# Mutating an antibody Fv against hemoglobin

The target was hemoglobin from Bacteroidota: MTIQEINIVKRTWKLLRDVDPQLLGDVFYRRLFLTYPSVRPMFREPMTTQYHKFVDMLSLIVSRIDRPEEVMSEIAQLAQRHERYGVKPEHYPVVGETLLWTLEQGLGNQWNNDVKQAWEACYQTLVQAMLEKA

The starting Fv, with heavy (HC) and light (LC) chains each numbered sequentially, was: VH: QVQLVQSGAEVKKPGSSVKVSCKASGGSFRKNAIHWVRQAPGQGLEWMGGIYPIFGVTDYNQRFKGRVTITADESTSTAYMELSSLRSEDTAVYYCARKQKRGDYYIGIGYWGQGTLVTVSS VL: DIVMTQTPLSLSVTPGQPASISCRSSQSLLLSNGNTFLHWYLQKPGQSPQLLIYFASKRYSGVPDRFSGSGSGTDFTLKISRVEAEDVGVYYCMQSFEKPYTFGQGTKLEIK

Folding the sequences together gives this model.
């Protein structure tokens, strides 16, 4: 990722970080299950737990996107959990599409092509790290 | 300081509708949900639903089965709850409310409007 | 829906004596980050509910230290160490763990 992309991701995440994690997670998973209902059975914990885990993991990754080595153990643990629950490489584009949609809705007029490209780069960096550690 | 000011009491006939307003001040209207809770006379509290202006998302308690419509107007920082097909058992005080925030945590509903009495009688 | 069950539904207490109210949820309210999404409210006569205790055990700002909350998982207790006349009203537990948010039936506290 470029320095400009990292700065865009960090700046725009700050605009959403203080939203209630239950709301942000609920919007994400509601969209995911609406558009891709086949992934719903892979989620075994109560959904409120998933909402907070989603937001906390995303915050951690964004805070360290300029130093990804600092979160490699957390990324590896995430990849191992997903593999145990049957998550496959074809599921990552689905999650990415849902993430970008959620960010677009939340950012409103702050969403533009530069923001979209930065978040796409951020997500692909995460996916590459997860696939390498799996 | 968060304040929630509701519209005044209403008397309605069965089968009609009521629309209660809730004007919010303090804090970000866009980033904070407005919840609606009702209380029939001598009864407990019942969550009806809420609106999350940042995403334009509404959630409804299924007990109301589409009789409730919650909307928000960001330009006036005002939320609305409309209850249709009124019955005598809908006689209640209707509260709007917001979750309280402490640091980075939402800690439950902590800000309540003054309540709006809706009386349904023929 | 998470069912919240309060006991007792009514209490009559001599001033200066302790009071204890129980709340049970039909499922755990504990989140993996350690927070328990159980809150206690007091509704004084003719008033809106007011927050007393959040996350099972934490006193809200301005709440006297004679109020305390305890419990985790599914079993919760609100205690008043010395009941005062201003404590009369109806006490509710409430879960915000998942929608629909639900309240206990209420416990009416009266002074003998």
């Amino acid at each position: 990722m470029t320095i400009q992309e990292i700065n865009i991701v960090k700046r725009t995440w700050k605009l959403l970080r203080d939203v209630d994690p239950q709301l942000l997670g609920d919007v994400f998973y509601r969209r995911l299950f609406l558009t891709y209902p086949s992934v719903r059975p892979m989620f075994r914990e109560p959904m409120t737990t998933q909402y907070h885990k989603f937001v906390d993991m995303l915050s951690l990754i964004v805070s360290r996107i300029d130093r990804p080595e600092e979160v490699m153990s957390e990324i590896a643990q995430l990849a191992q959990r997903h593999e145990r629950y049957g998550v496959k490489p074809e599921h990552y584009p689905v999650v990415g599409e849902t993430l970008l949609w959620t960010l677009e809705q939340g950012l409103g007029n702050q969403w533009n092509n530069d923001v979209k490209q930065a978040w796409e780069a951020c997500y692909q960096t995460l996916v590459q790290a997860m696939l390498e550690k799996a | 300081q968060v304040q929630l000011v509701q519209s005044g009491a209403e008397v309605k006939k069965p089968g009609s509708s009521v629309k209660v307003s809730c004007k919010a001040s303090g804090g970000s209207f866009r980033k904070n949900a407005i919840h609606w809770v009702r209380q029939a006379p001598g009864q407990g509290l019942e969550w009806m639903g809420g609106i999350y202006p940042i995403f334009g998302v509404t959630d409804y308690n299924q007990r109301f089965k589409g009789r409730v419509t919650i909307t928000a107007d960001e330009s006036t920082s005002t939320a609305y709850m409309e209850l249709s097909s009124l019955r005598s058992e809908d006689t209640a005080v209707y509260y709007c409310a917001r979750k309280q925030k402490r640091g980075d945590y939402y800690i439950g509903i902590g800000y309540w409007g003054q309540g709006t009495l809706v009386t349904v009688s023929s | 829906d998470i069912v919240m069950t309060q006991t007792p539904l009514s209490l009559s207490v001599t001033p200066g004596q302790p009071a204890s109210i129980s709340c049970r949820s039909s499922q755990s309210l504990l989140l993996s980050n350690g927070n328990t999404f159980l809150h206690w409210y007091l509704q004084k006569p003719g008033q809106s509910p007011q927050l007393l205790i959040y996350f099972a055990s934490k006193r809200y700002s301005g709440v006297p230290d004679r109020f305390s909350g305890s419990g985790s998982g599914t079993d919760f207790t609100l205690k008043i160490s010395r009941v005062e006349a201003e404590d009369v009203g109806v006490y509710y537990c409430m879960q915000s763990f998942e929608k629909p948010y639900t309240f206990g039936q209420g416990t009416k506290l009266e002074i003998k």

All structures and binding outcomes here were computed, and none was tested experimentally.

## HC F to W at position 55, Y to R at position 106

The predicted effect of these mutations on binding was detrimental, so the starting design remained the reference. HC F55 had nestled against target L23, L24, V27, Q105 and G106. HC Y106 had hydrogen-bonded to the target D18 backbone and lain against V19 and D20. The mutant could not be placed reliably, perhaps because both aromatic contacts were disturbed.

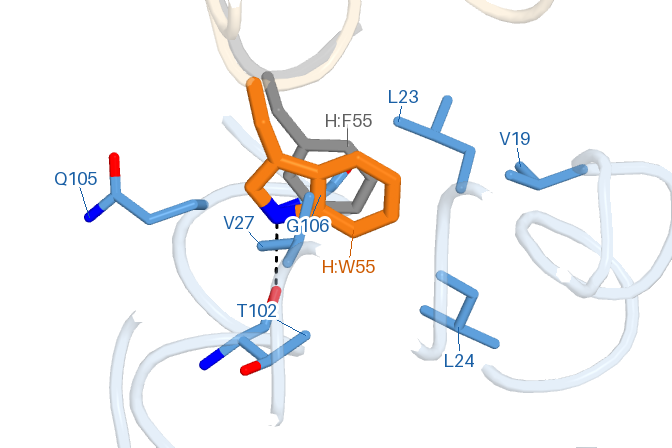
HC F to W at position 55, old side chain gray and new orange, with target L23, V27 and Q105 in blue. The close-ups each come from a single predicted structure, whose polar contacts are dashed; the text follows the consensus of the predictions, so the two can differ.

## HC F to N at position 55, LC S to Q at position 96

With these mutations, the Fv was predicted to bind less readily, and neither was kept. Small, polar asparagine probably covered the target's hydrophobic patch poorly. LC S96 had bonded to target Q22 through its backbone, and without a dependable model, glutamine's contribution was unclear.

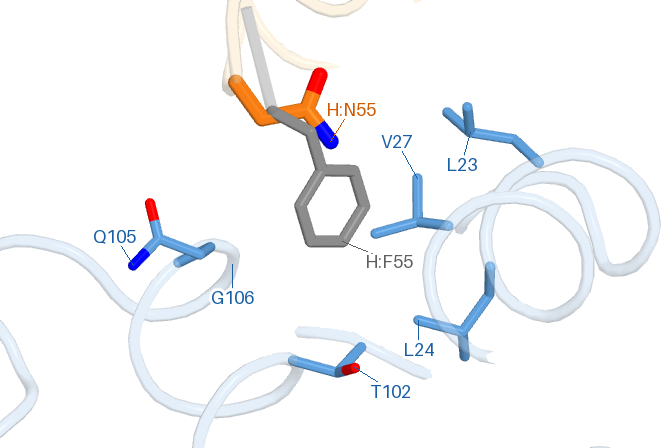
HC F to N at position 55, overlaid on the reference pose, with target L23, L24 and V27.

## HC I to L at position 54, G to A at position 110

There was reason to expect weaker binding from this pair, so the reference stood. HC I54 had rested against target G106, while HC G110 had no consistent partner. Altered branching or a less flexible CDR-H3 loop might have mattered, but the mutant's placement was too uncertain to tell.

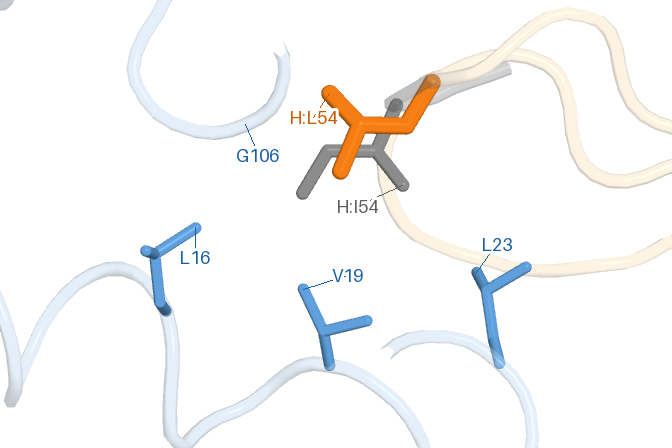
HC I to L at position 54, with target L16, V19, L23 and G106.

## HC R to Y at position 30, F to S at position 55

This mutant was likely a setback and was discarded. HC R30 had donated a hydrogen bond to the target G106 backbone, beside the patch covered by HC F55. No convincing complex emerged, plausibly because serine offered little of the ring's nonpolar surface.

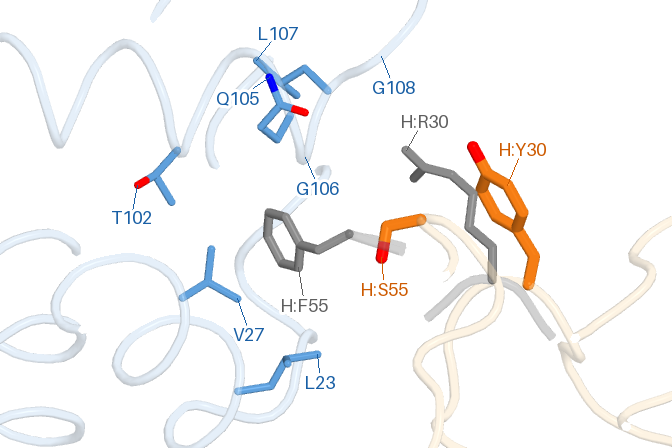
HC R to Y at position 30 and F to S at position 55, overlaid on the reference pose, with target L23, V27 and G106.

## HC R to E at position 30, F to W at position 55

These mutations appeared to impair modelled binding and were not retained. Glutamate's side chain could not donate arginine's hydrogen bond to target G106, and tryptophan may have fitted poorly against target L23 and V27. The mutant's binding geometry remained unresolved.

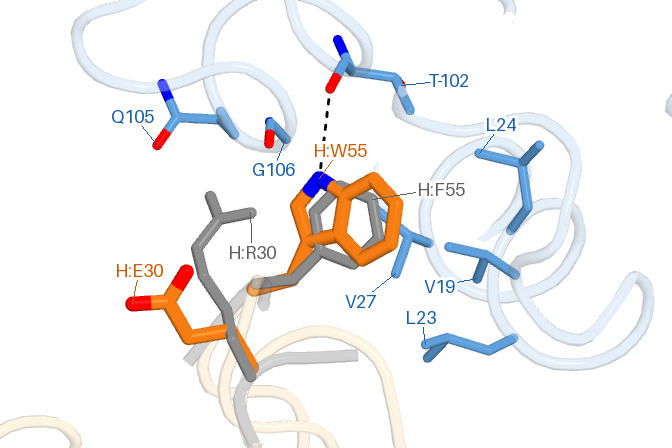
HC R to E at position 30 and F to W at position 55, with target L23, V27 and G106.

## HC Y to L at position 52, LC L to G at position 31

This mutant was one to drop, with worse predicted binding. HC Y52 had leaned on target L23, and LC L31 on target T48, T49 and H52. Removing a ring from one site and the whole side chain from the other probably cost packing, although no trustworthy structure showed it.

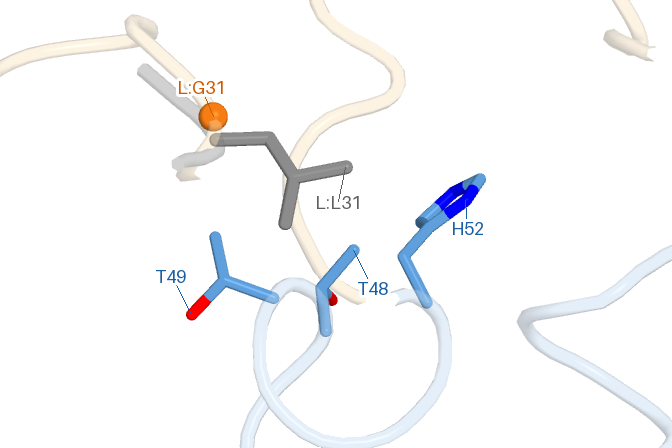
LC L to G at position 31, with target T48, T49 and H52.

## HC K to N at position 101, LC F to L at position 97

The computed effect of this pair was unfavorable, leaving the reference unchanged. HC K101 had reached the target D18 backbone with a hydrogen bond. LC F97 had pressed against target T48 and bonded to Q22 and T48 through its own backbone. The mutant's contacts were uncertain, but asparagine may have lacked reach and leucine a flat packing face.

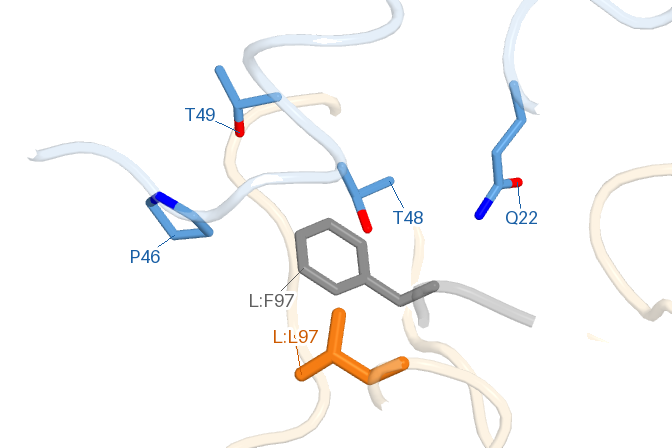
LC F to L at position 97, with target Q22, P46 and T48.

## HC Y to F at position 52, F to Y at position 55

Carrying this exchange, the Fv was expected to bind less readily, and it was set aside. Both original rings had contacted target L23. Removing one hydroxyl and adding another left no reliable placement. One possible cost was burying a polar group in the largely hydrophobic surroundings of HC position 55.

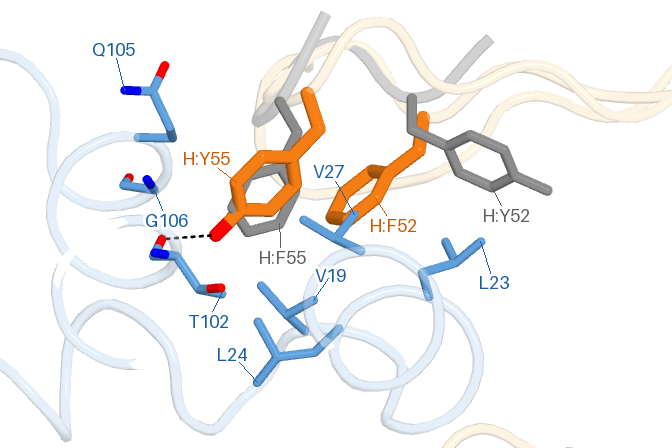
HC Y to F at position 52 and F to Y at position 55, with target V19, L23 and V27.

## HC R to A at position 30, LC F to S at position 97

Weaker binding was expected from these mutations, so neither went forward. Alanine could not reproduce arginine's hydrogen bond to target G106. Serine retained the backbone groups that had engaged target Q22 and T48, but the ring may have helped position them. The model was too uncertain to confirm this.

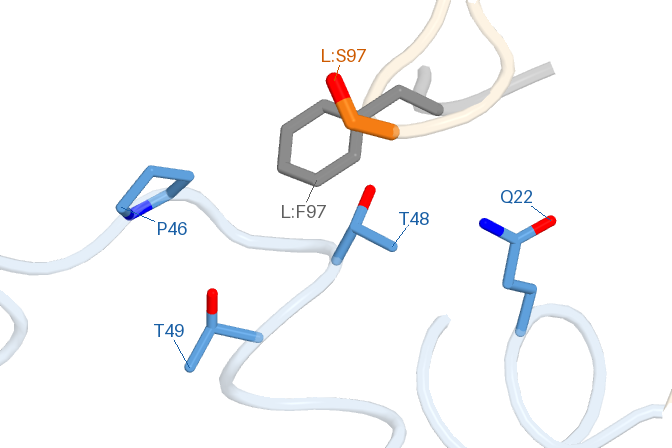
LC F to S at position 97, with target Q22, T48 and T49.

## HC R to S at position 30, LC E to R at position 98

This pair was likely a step backward, and the reference held. Serine was probably too short to replace arginine at target G106. LC E98 had only grazed target T48, so its contacts said little about the charge reversal, and the mutant gave no credible complex.

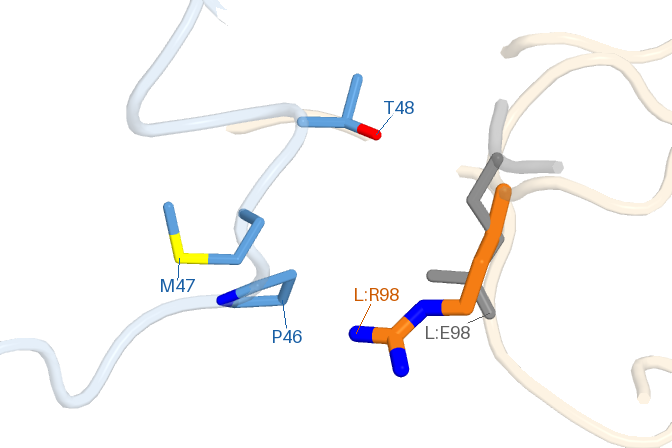
LC E to R at position 98, overlaid on the reference pose, with target P46, M47 and T48.

## HC Y to R at position 106, LC F to L at position 37

These mutations appeared to weaken predicted binding and were left behind. Arginine might have seemed suited to acidic target D18 and D20, but tyrosine's backbone hydrogen bond and flat ring may have mattered more than charge. LC F37 had only brushed target Q22 and H52. The new contacts could not be established.

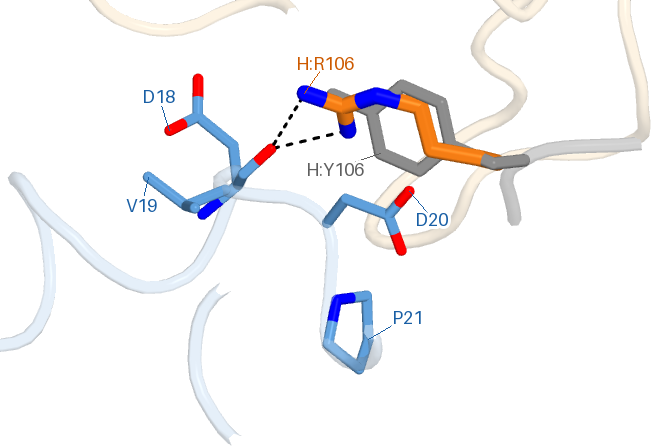
HC Y to R at position 106, with target D18, V19 and D20.

## HC R to Q at position 30, I to Q at position 54

This mutant was rejected, as it was predicted to bind worse. Both original residues had met target G106, arginine by hydrogen bonding and isoleucine by packing. The glutamines may have loosened that edge through shorter reach and greater polarity, respectively, though no clear binding mode emerged.

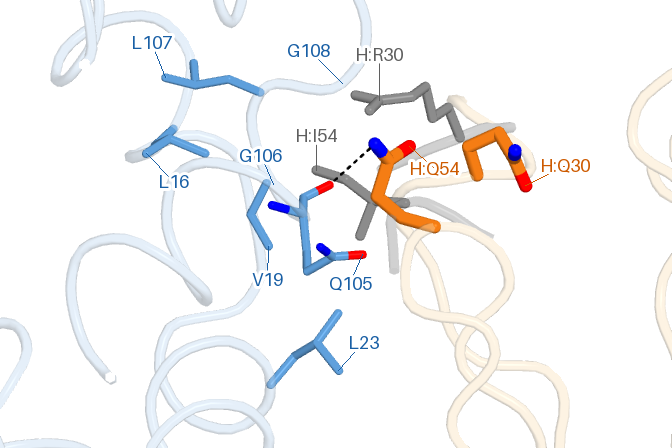
HC R to Q at position 30 and I to Q at position 54, with target L23, Q105 and G106.

## HC I to L at position 109, LC E to Q at position 98

The predicted effect of this pair was favorable, and the mutant became the reference. Neither residue at HC position 109 made steady contact with the target, and LC Q98 skimmed target T48 just as glutamate had. The contacts therefore did not explain the gain. Removing a charge or adjusting loop packing might have helped.

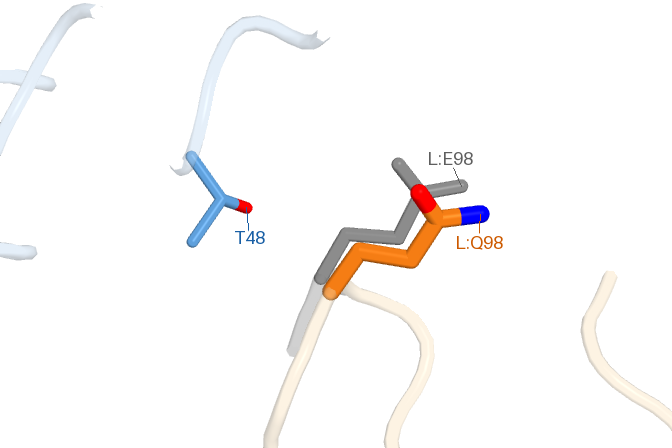
LC E to Q at position 98, with target T48.

## HC D to Y at position 59, Q to E at position 100

With these mutations added, the Fv was predicted to bind more readily, and both joined the reference. HC D59 had formed a salt bridge with target R30 while sitting near the like charge of target D26. Tyrosine gave up that bridge, packed against both residues and hydrogen-bonded to D26.

Turning a repulsion into a hydrogen bond plausibly helped. HC position 100 had no stable target contact before or after, but its share of the gain could not be separated.

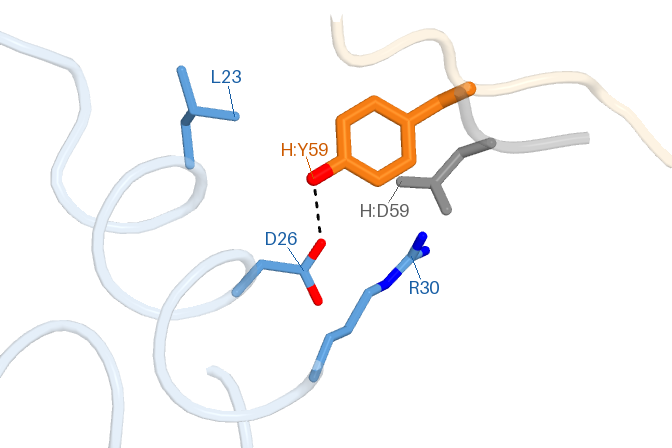
HC D to Y at position 59, with target L23, D26 and R30.

## HC A to G at position 33, LC S to N at position 96

There was reason to expect stronger binding from this pair, which was carried into the reference. HC position 33 still lacked a steady partner, and LC N96 preserved serine's backbone hydrogen bond to target Q22. The contacts offered no explanation for the gain. Indeed, the bond from HC R30 to target G106 disappeared, suggesting that it was dispensable here.

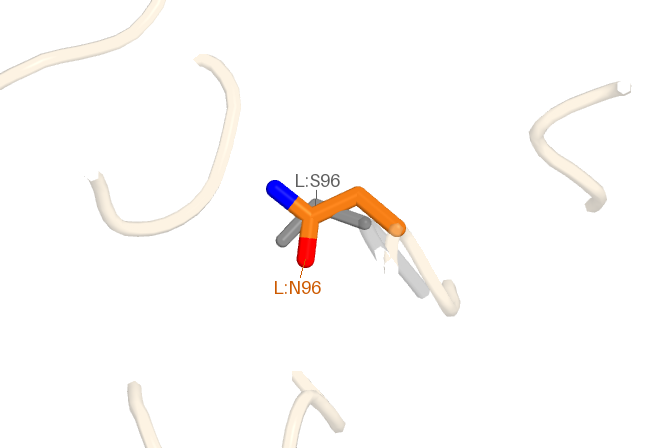
LC S to N at position 96, with no target residue near enough to draw.

## HC Y to E at position 59, K to Y at position 101

This mutant was likely a major setback and was not adopted. In the reference, HC Y59 lay against target L23, D26 and R30 and hydrogen-bonded to D26. Glutamate recreated aspartate's arrangement, a salt bridge to target R30 with a like charge near D26, which again suggested that an acid suited this site poorly.

HC Y101 packed against target D18, which lysine by then scarcely reached, and HC R30 regained its bond to target G106. These additions did not rescue the mutant.

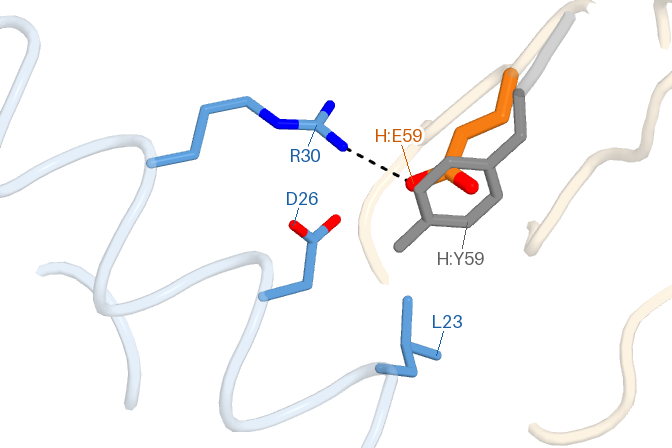
HC Y to E at position 59, with target L23, D26 and R30.

## HC Y to M at position 52, LC L to H at position 31

These mutations appeared to impair computed binding severely, so the reference was retained. HC Y52 had contacted target L23, and LC L31 target T48 and H52. Flexible methionine and more polar histidine may have matched those surfaces poorly, but the mutant could not be positioned with any certainty.

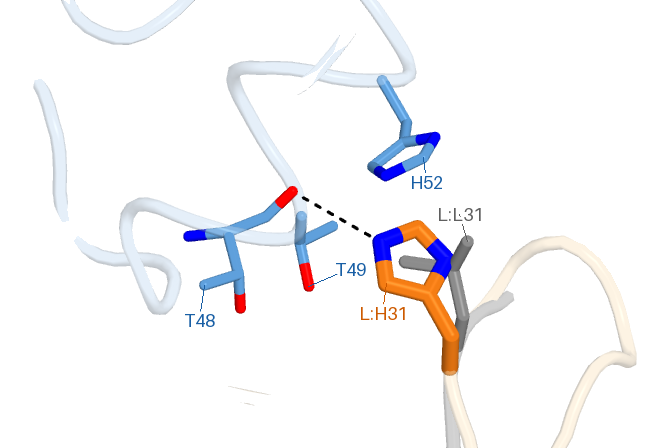
LC L to H at position 31, with target T48, T49 and H52.

## The resulting design and the target's preferences

The best design was: VH: QVQLVQSGAEVKKPGSSVKVSCKASGGSFRKNGIHWVRQAPGQGLEWMGGIYPIFGVTYYNQRFKGRVTITADESTSTAYMELSSLRSEDTAVYYCARKEKRGDYYIGLGYWGQGTLVTVSS VL: DIVMTQTPLSLSVTPGQPASISCRSSQSLLLSNGNTFLHWYLQKPGQSPQLLIYFASKRYSGVPDRFSGSGSGTDFTLKISRVEAEDVGVYYCMQNFQKPYTFGQGTKLEIK

Its HC carried A to G at position 33, D to Y at position 59, Q to E at position 100 and I to L at position 109. Its LC carried S to N at position 96 and E to Q at position 98. It had a confidently modelled interface and was predicted to bind far better than the start.

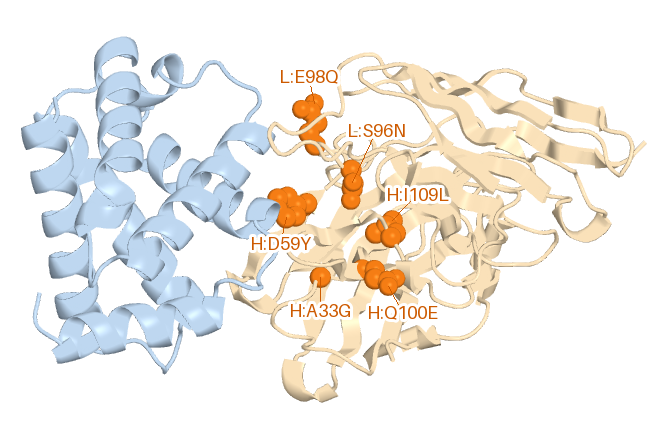
The whole final complex, with the target pale blue, the Fv pale orange and side chains that differ from the start as orange spheres.

The predictions favored aromatic side chains around target L23: HC Y52, F55 and Y59, supported by nonpolar HC V57. Phenylalanine appeared to suit the patch around target L24 and V27, while tyrosine at HC position 59 combined packing with a hydrogen bond to target D26.

At the target's acidic loop, the models favored positive HC K31 and K99 opposite D18 and D20, respectively, with HC Y106 bonding to the D18 backbone. Hydrophobic LC L31 and F97, together with HC Y105, covered target T48 and H52. The backbones of LC N96 and F97 bonded to target Q22 and T48.

The predictions argued against an acid at HC position 59 and against the replacements tried for HC Y52, F55 and Y106 or LC L31 and F97. Mutants at HC R30, I54 and K101 also fared worse, although these residues were not among the final interface's main contacts. Because mutations always came in pairs, each single-position preference remained an inference.